# Designing a helical minibinder against a Lactococcus DUF86 protein

The target is a DUF86 domain-containing protein from Lactococcus: MYNYLKADLYLVNLMLDHVQLVEKTVGRQIDTDYMIHLEHIAYHLSEISDKTKQILPEMNWACLSRLRDLINYEVYHFKLGDVIETVSDEMLVLSELLPKLRDCLEQELEGARK

The starting design is a 63-residue minibinder: SDEELFELLKEIEKMLHELRYIKWEIIESKNYDDDYEDRLKETENEIKIAEKKMKEALKELRQ

Backbone model:
Amino acid sequence: MYNYLKADLYLVNLMLDHVQLVEKTVGRQIDTDYMIHLEHIAYHLSEISDKTKQILPEMNWACLSRLRDLINYEVYHFKLGDVIETVSDEMLVLSELLPKLRDCLEQELEGARK
Amino acid sequence: SDEELFELLKEIEKMLHELRYIKWEIIESKNYDDDYEDRLKETENEIKIAEKKMKEALKELRQ
């Protein structure tokens, strides 16, 4: 069934848009925009279907699923800059692997149309 | 229709963006806002409601 492909491709594209916006704010003093984008990414990541997660198992989905908890914990206990450093490994994984996941989903959707 | 569901998702995404902006303004006012904790809790509840709406729209889209 390709319906999950459309929904998850939409979510992946939203996450990629936020990743690109985060990359544009690197080196600027304004951390609020970074946190807003990070929260969008974390929420959309939590809504990705299990079927899509099976397509790219090298994404550490279990580690990524804790991103919202890390953000919420750091907000209440640490400065904004500490949050960015704490999640830097997760952001690197997303930046590298989300384009690959998008490409995989696009291929699956194109194949389903045939 | 899928087109109507995608438009709804875009509207919810916009609403989430505005709510998260408000959330972080409240967080940055921590040192001089006596109502900080109550305002933050209220805004986080609004975010949860919007996220629930997005989850339901995604569920509908996947059917």
């Amino acid at each position: 069934m390709y319906n999950y492909l459309k929904a998850d491709l939409y979510l992946v594209n939203l996450m990629l848009d936020h990743v690109q916006l985060v990359e544009k704010t690197v080196g600027r003093q304004i951390d609020t925009d970074y946190m807003i984008h990070l929260e969008h990414i974390a929420y959309h990541l939590s809504e990705i279907s299990d079927k899509t997660k099976q397509i790219l198992p090298e994404m550490n989905w279990a580690c990524l699923s804790r991103l919202r908890d890390l953000i919420n914990y750091e907000v209440y206990h640490f400065k904004l800059g500490d949050v960015i450093e704490t999640v830097s490994d997760e952001m690197l994984v997303l930046s590298e692997l989300l384009p690959k996941l998008r490409d995989c989903l696009e291929q699956e959707l194109e194949g389903a149309r045939k | 229709s899928d087109e109507e569901l995608f438009e709804l998702l875009k509207e919810i995404e916009k609403m989430l963006h505005e709510l998260r902006y408000i959330k972080w303004e409240i967080i940055e006012s921590k040192n001089y806002d006596d109502d900080y904790e109550d305002r933050l809790k209220e805004t986080e509840n609004e975010i949860k409601i919007a996220e629930k709406k997005m989850k339901e729209a995604l569920k509908e889209l996947r059917q």

The binder lays two helices across a largely helical site. Helix 1 runs from target K6 and Y10, past H40 and E39, to V75. Helix 2 returns by way of target Y76, Y43 and E47 to the target's N-terminus. All structures and shifts in binding described here come from computation, not from measurement.

Each step changes the running best, which at first is the starting design.

## The ends and middle of the helices

Step 1 makes F6→Y and K10→I in helix 1. Binder F6 rests against target K6 and Y10, while binder K10 only grazes target Y10. The predicted consequence is preserved binding, so the starting design stays. The tyrosine keeps the ring's packing and adds hydrogen bonds to the backbone of target K6 and A7, while the isoleucine remains peripheral. Extra hydrogen bonds need not pay, perhaps because they replace bonds to water.

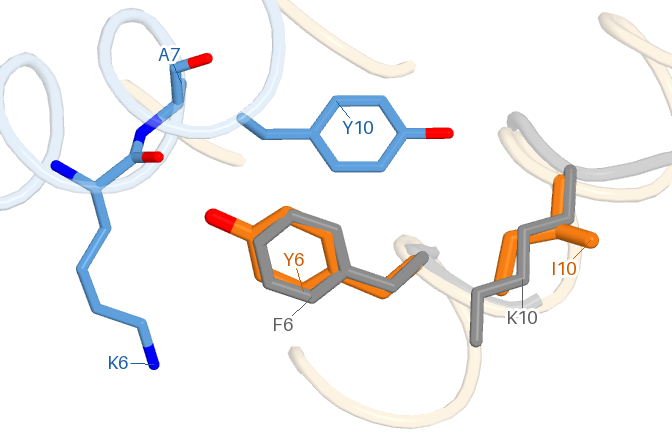
F6→Y and K10→I beside target K6, A7 and Y10, with old side chains gray, new ones orange and target residues blue. These views use one predicted model apiece and draw its polar contacts as dashes; the text follows the consensus of the predictions, so the two can differ.

Step 2 pairs L16→I with L61→Y. Binder L16 brushes target H40, and L61, near the end of helix 2, sits on target A7. Applied to this binder, the pair yields a far looser predicted binder and is dropped. The isoleucine leans on target H40 and the tyrosine spreads over target N3, K6 and A7, but binder Q63 loses its backbone hydrogen bond to target N3. The large ring may crowd this end, although the isoleucine, less suited to helices than leucine, could also be responsible.

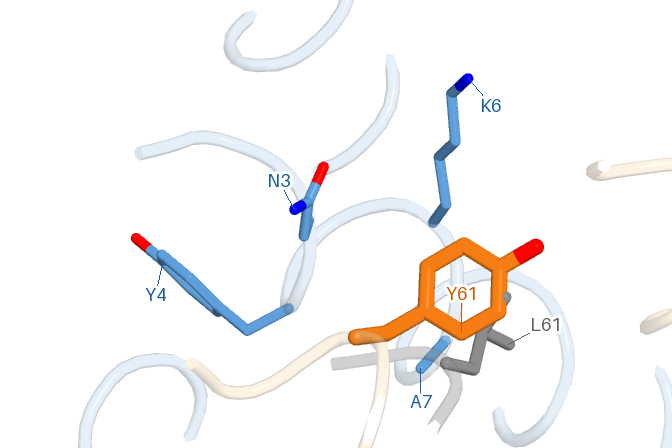
L61→Y beside target N3, Y4, K6 and A7.

Step 3 is E51→D, midway along helix 2. The glutamate forms a salt bridge with target R68, lies against target Y43 and hydrogen-bonds to it through the binder's backbone. One would expect the variant to bind more weakly than the running best, and it is set aside. Aspartate retains only the packing on target Y43. Being one carbon shorter, it seems to fall short of target R68 in this setting.

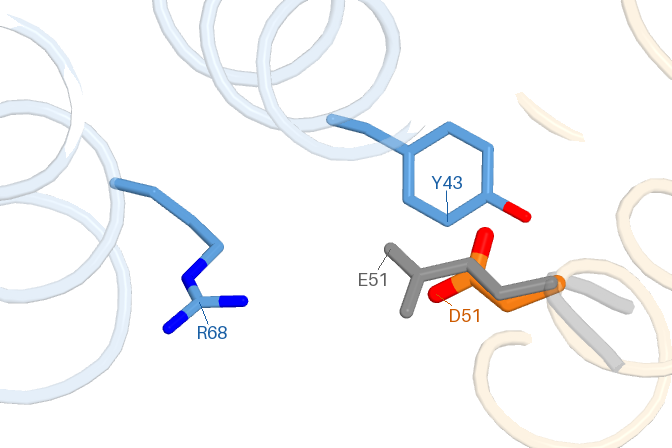
E51→D with target Y43 and R68.

## Along target T32 to E47

Step 4 combines W24→Y and K55→S. Binder W24 covers target T32, M35, E39, V75 and L80 and hydrogen-bonds to E39; binder K55 lies against target E47. Predicted binding by this variant surpasses that of the running best, and both changes are carried forward. The tyrosine keeps the tryptophan's contacts except with target L80, and the serine hydrogen-bonds to target E47. Elsewhere, binder K30 and Y36 meet target F78, while binder L40 and E44 leave target Y76. Smaller side chains may let the helices settle better, but neither change can be credited alone.

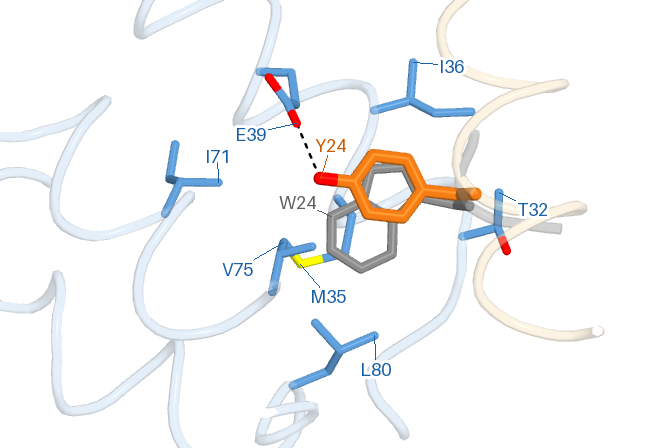
W24→Y among target T32, M35, E39, V75 and L80.

Step 5 makes E13→H and K23→R. Binder E13 hydrogen-bonds to target H18, H40 and H44, and binder K23 forms a salt bridge with target E39. Grafting the pair onto the running best loosens its predicted grip, so neither is kept. Arginine preserves the bridge. Histidine packs against target L14, H18 and H40 but hydrogen-bonds only to H18. A carboxylate probably suits this histidine cluster better, though the changes are not tested separately.

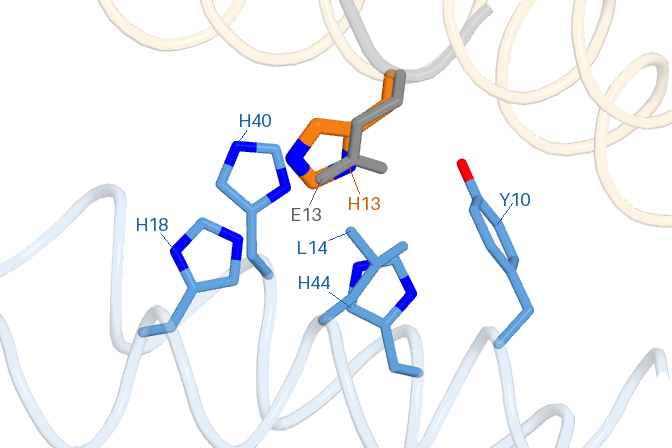
E13→H near target L14, H18, H40 and H44.

Step 6 is H17→T, replacing a helix 1 residue that rests on target I36. With this change, the binder likely ranks alongside the running best, which stands. Threonine gives up that packing for a hydrogen bond to target H40, apparently an even trade.

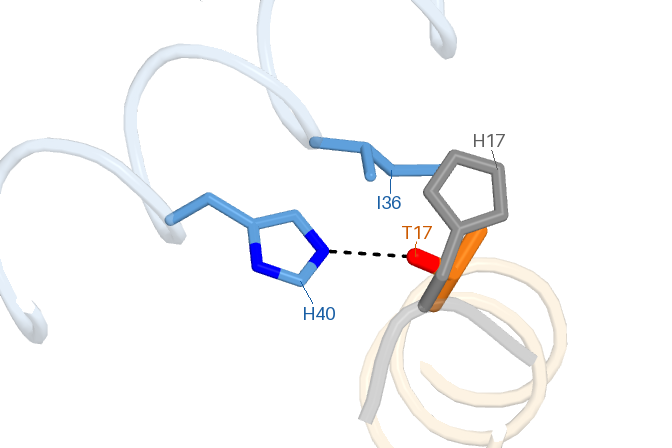
H17→T with target I36 and H40.

## Helix 2 and the far end of helix 1

Step 7, E51→G, removes the side chain that touches target Y43 and pairs with target R68. The predicted consequence is greatly weakened binding, and the glutamate stays. Of this residue's contacts, only the backbone hydrogen bond to target Y43 survives. Losing both packing and charge pairing is the likely cause, and glycine's flexibility may also destabilize the helix.

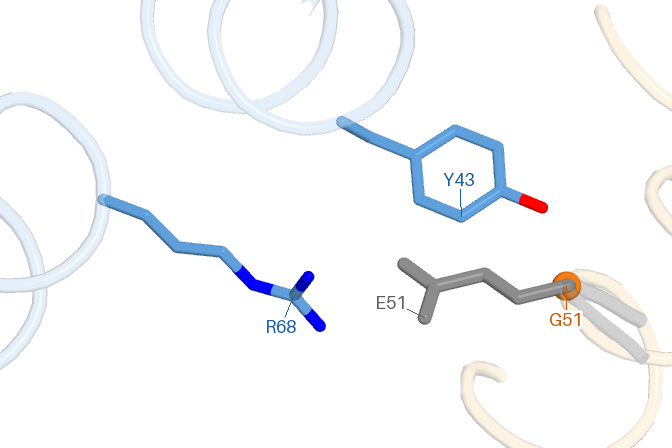
E51→G with target Y43 and R68.

Step 8 is L61→A, trimming the leucine that sits on target A7. This yields a binder predicted to be equivalent to the running best, and it is not adopted. Alanine makes only glancing contact with target N3 and A7, while binder F6 now reaches A7. The leucine's bulk therefore seems dispensable.

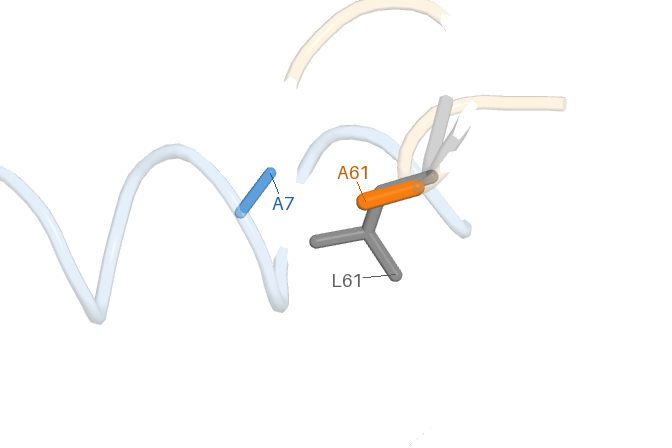
L61→A opposite target A7.

Step 9 joins I27→Y to R62→E. In the running best, binder I27 touches target F78. Binder R62 packs on target Y4 and A7, forms a salt bridge with D8 and hydrogen-bonds to the backbone of E47. One would expect this variant to bind more weakly, and it is discarded. The tyrosine moves to target V75. The glutamate touches target N3, Y4 and A7 but loses the links to D8 and E47. Placing negative charge near these acids is a plausible cause, though the tyrosine may contribute.

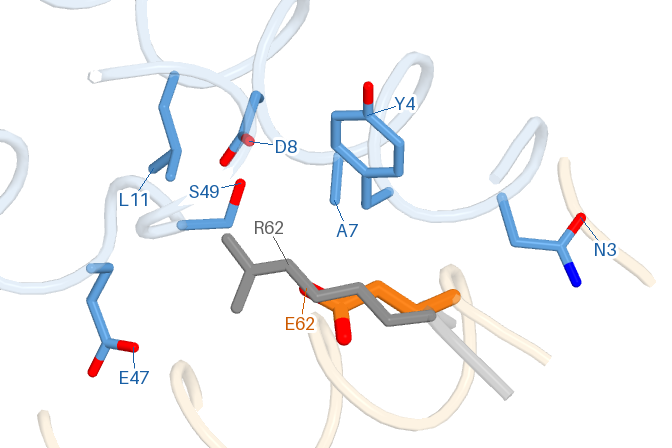
R62→E near target N3, Y4, A7, D8 and E47.

## Helix 1 and its neighbors

Step 10 is R20→Q. The arginine lies across target I36, E39 and H40 and hydrogen-bonds to H40, with its positive charge close to that of target R68. Predicted binding by the variant trails that of the running best, so the change is dropped. Glutamine still touches target I36 and E39 but loses H40, and binder E13 loses its hydrogen bond to target H18. Removing the like charge apparently cannot make up for these losses.

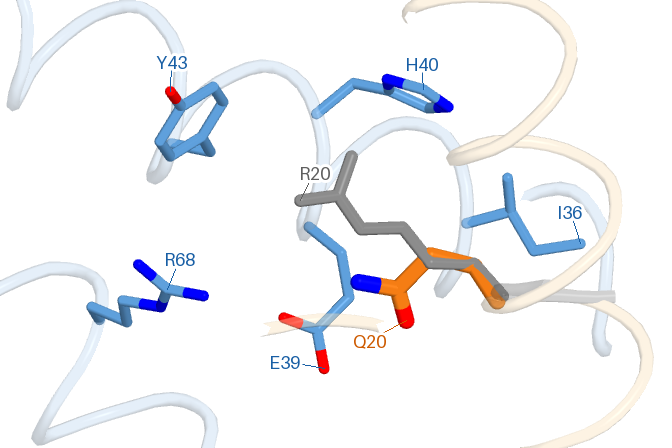
R20→Q with target I36, E39, H40 and R68.

Step 11, Y21→H, alters a ring resting on target T32 and I36. Grafting it onto the running best leaves the predicted grip about unchanged, and tyrosine is retained. Histidine keeps only target I36, suggesting that the contact with T32 matters little.

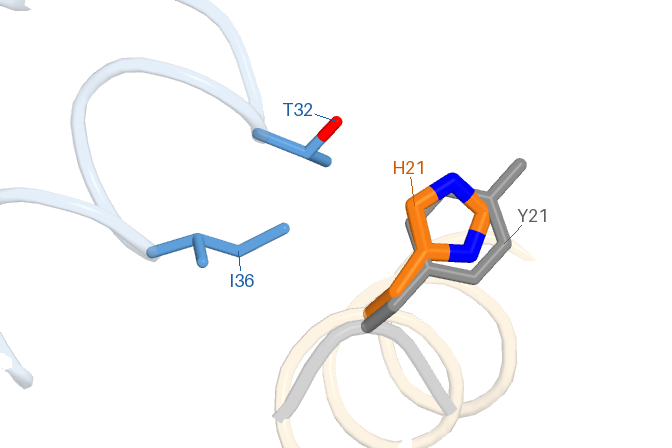
Y21→H beside target T32 and I36.

Step 12 makes D2→E and I27→M. Binder D2 forms a salt bridge with target K6, and binder I27 touches target F78. With this pair, the binder likely ranks level with the running best, which is kept. Glutamate preserves the bridge and adds packing on target K6. Methionine settles on target V75 and Y76, while binder K30 and Y36 leave target F78. These peripheral contacts appear interchangeable.

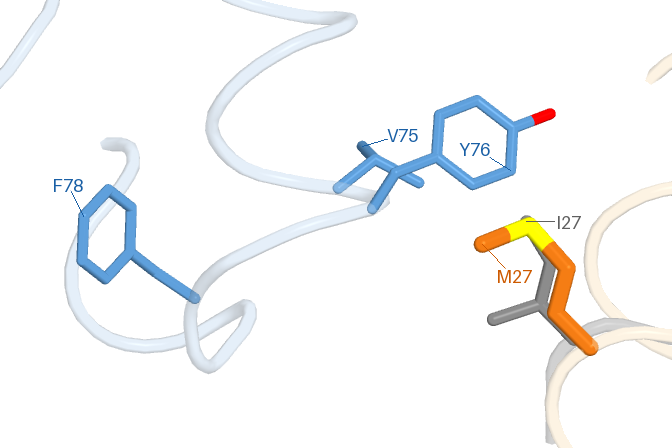
I27→M near target V75, Y76 and F78.

## Around target E39, H40 and Y43

Step 13 combines K23→M and E51→Q, neutralizing the binder's partners for target E39 and R68, respectively. The predicted consequence is much weaker binding, and both changes are rejected. The variant cannot be placed reliably on the target, so its contacts are unknown. Removing a salt bridge from each helix may leave too little to orient them, but the blame cannot be divided.

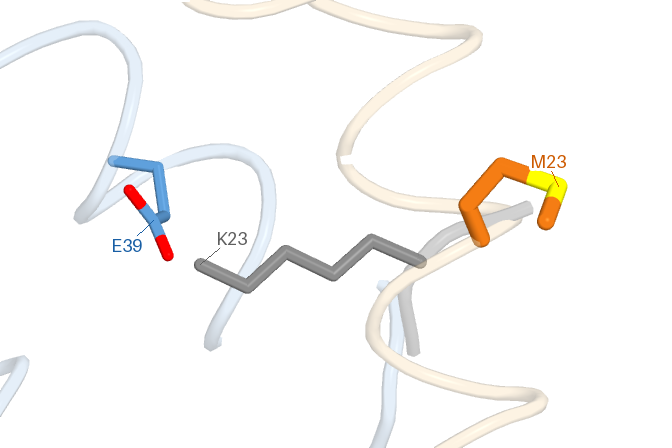
K23→M near target E39, with the variant laid onto the earlier design's pose.

Step 14 returns to E51→D, now in a binder carrying Y24 and S55, where the glutamate still engages target Y43 and R68. This time the change yields a predicted binder on a par with the running best, which stays. Aspartate keeps the packing, the backbone hydrogen bond and the salt bridge. The contrast with step 3 suggests that the shorter acid serves when its surroundings let it reach target R68.

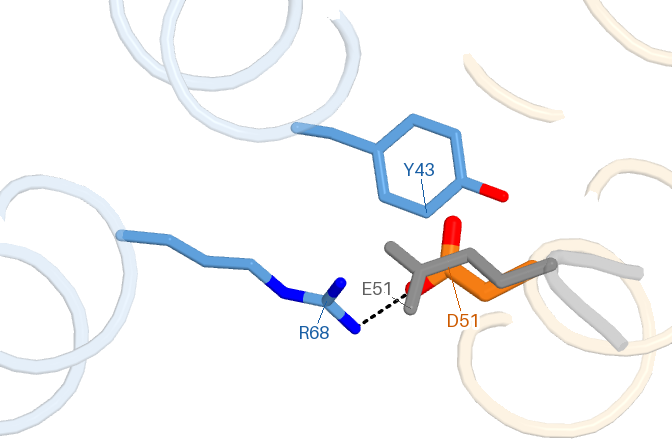
E51→D with target Y43 and R68.

Step 15 is R20→Y, again replacing the arginine that spans target I36, E39 and H40 near R68. One would expect this variant to bind more tightly, and it becomes the running best. Tyrosine packs against target I36, E39 and H40 without bringing positive charge near R68. Its hydrogen bond to target H40 is gone, but binder H17 now supplies one. Since glutamine also removes the charge yet fares worse, the ring's coverage of H40 probably matters.

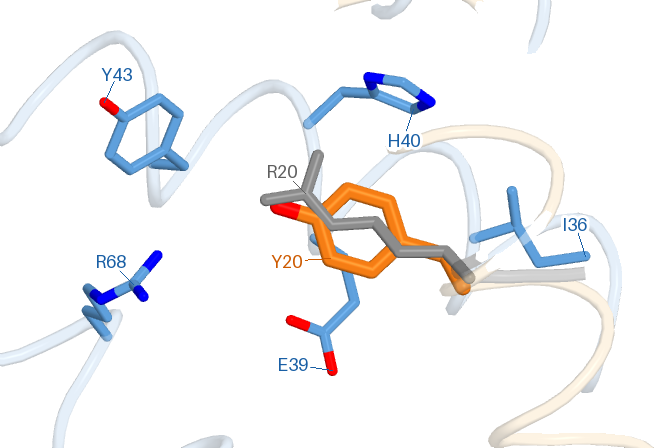
R20→Y with target I36, E39, H40 and R68.

Step 16 pairs L16→D with Y21→A. Here binder L16 rests on target Y43, and binder Y21 on target I36. Predicted binding by this variant falls far behind that of the running best, and it is discarded. Aspartate hydrogen-bonds to target H44, alanine makes no lasting contact, and the binder shifts, losing contacts with target K6, Y10 and H18. Stripping nonpolar surface from helix 1 probably unseats it, though either change could dominate.

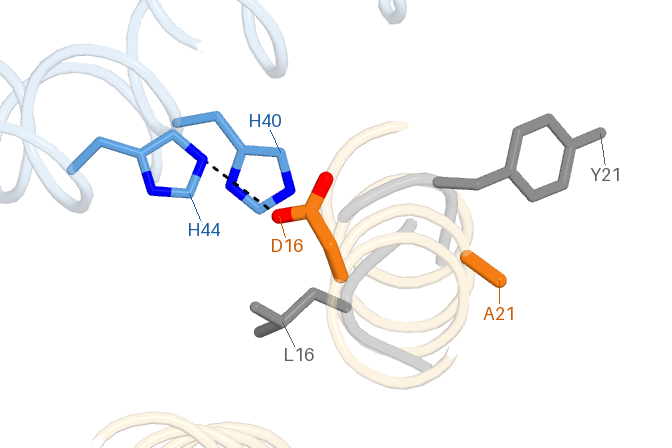
L16→D and Y21→A near target H40 and H44, with the old binder laid onto the new pose.

## What the target wants

The best design overall comes from step 15. It carries R20→Y, W24→Y and K55→S, has a confidently modelled interface and is predicted to bind better than the start.

Its sequence is: SDEELFELLKEIEKMLHELYYIKYEIIESKNYDDDYEDRLKETENEIKIAEKKMSEALKELRQ

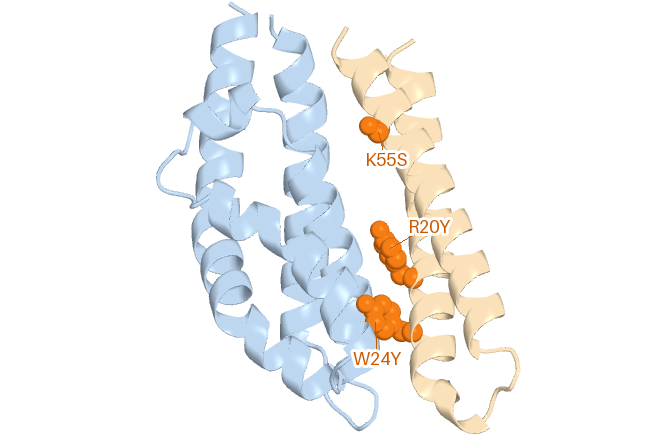
The whole final complex, with the target pale blue, the binder pale orange and side chains that differ from the start as orange spheres.

On helix 1, the predictions favor an uncharged aromatic at binder position 20, covering target I36, E39 and H40. They also favor tyrosine at 24, over target M35 and V75, together with serine at 55 on helix 2, beside target E47. The clearest charge preference is for an acid at binder 51 that reaches target R68, with glutamate more dependable than aspartate.

Paired changes suggest, less firmly, keeping binder E13 at the target's histidine cluster, a positive residue at 23 for target E39, R62 by target D8, and nonpolar packing at 16 and 21. Binder positions 2, 6, 10, 17 and 27 tolerate some variation, as does 21 for histidine and 61 for alanine.

The predictions disfavor glycine at 51, glutamine at 20, neutralizing 23 and 51 together, and combining aspartate at 16 with alanine at 21. A bulky ring at 61 and an acid at 62 are also suspect, although each appears only alongside another change.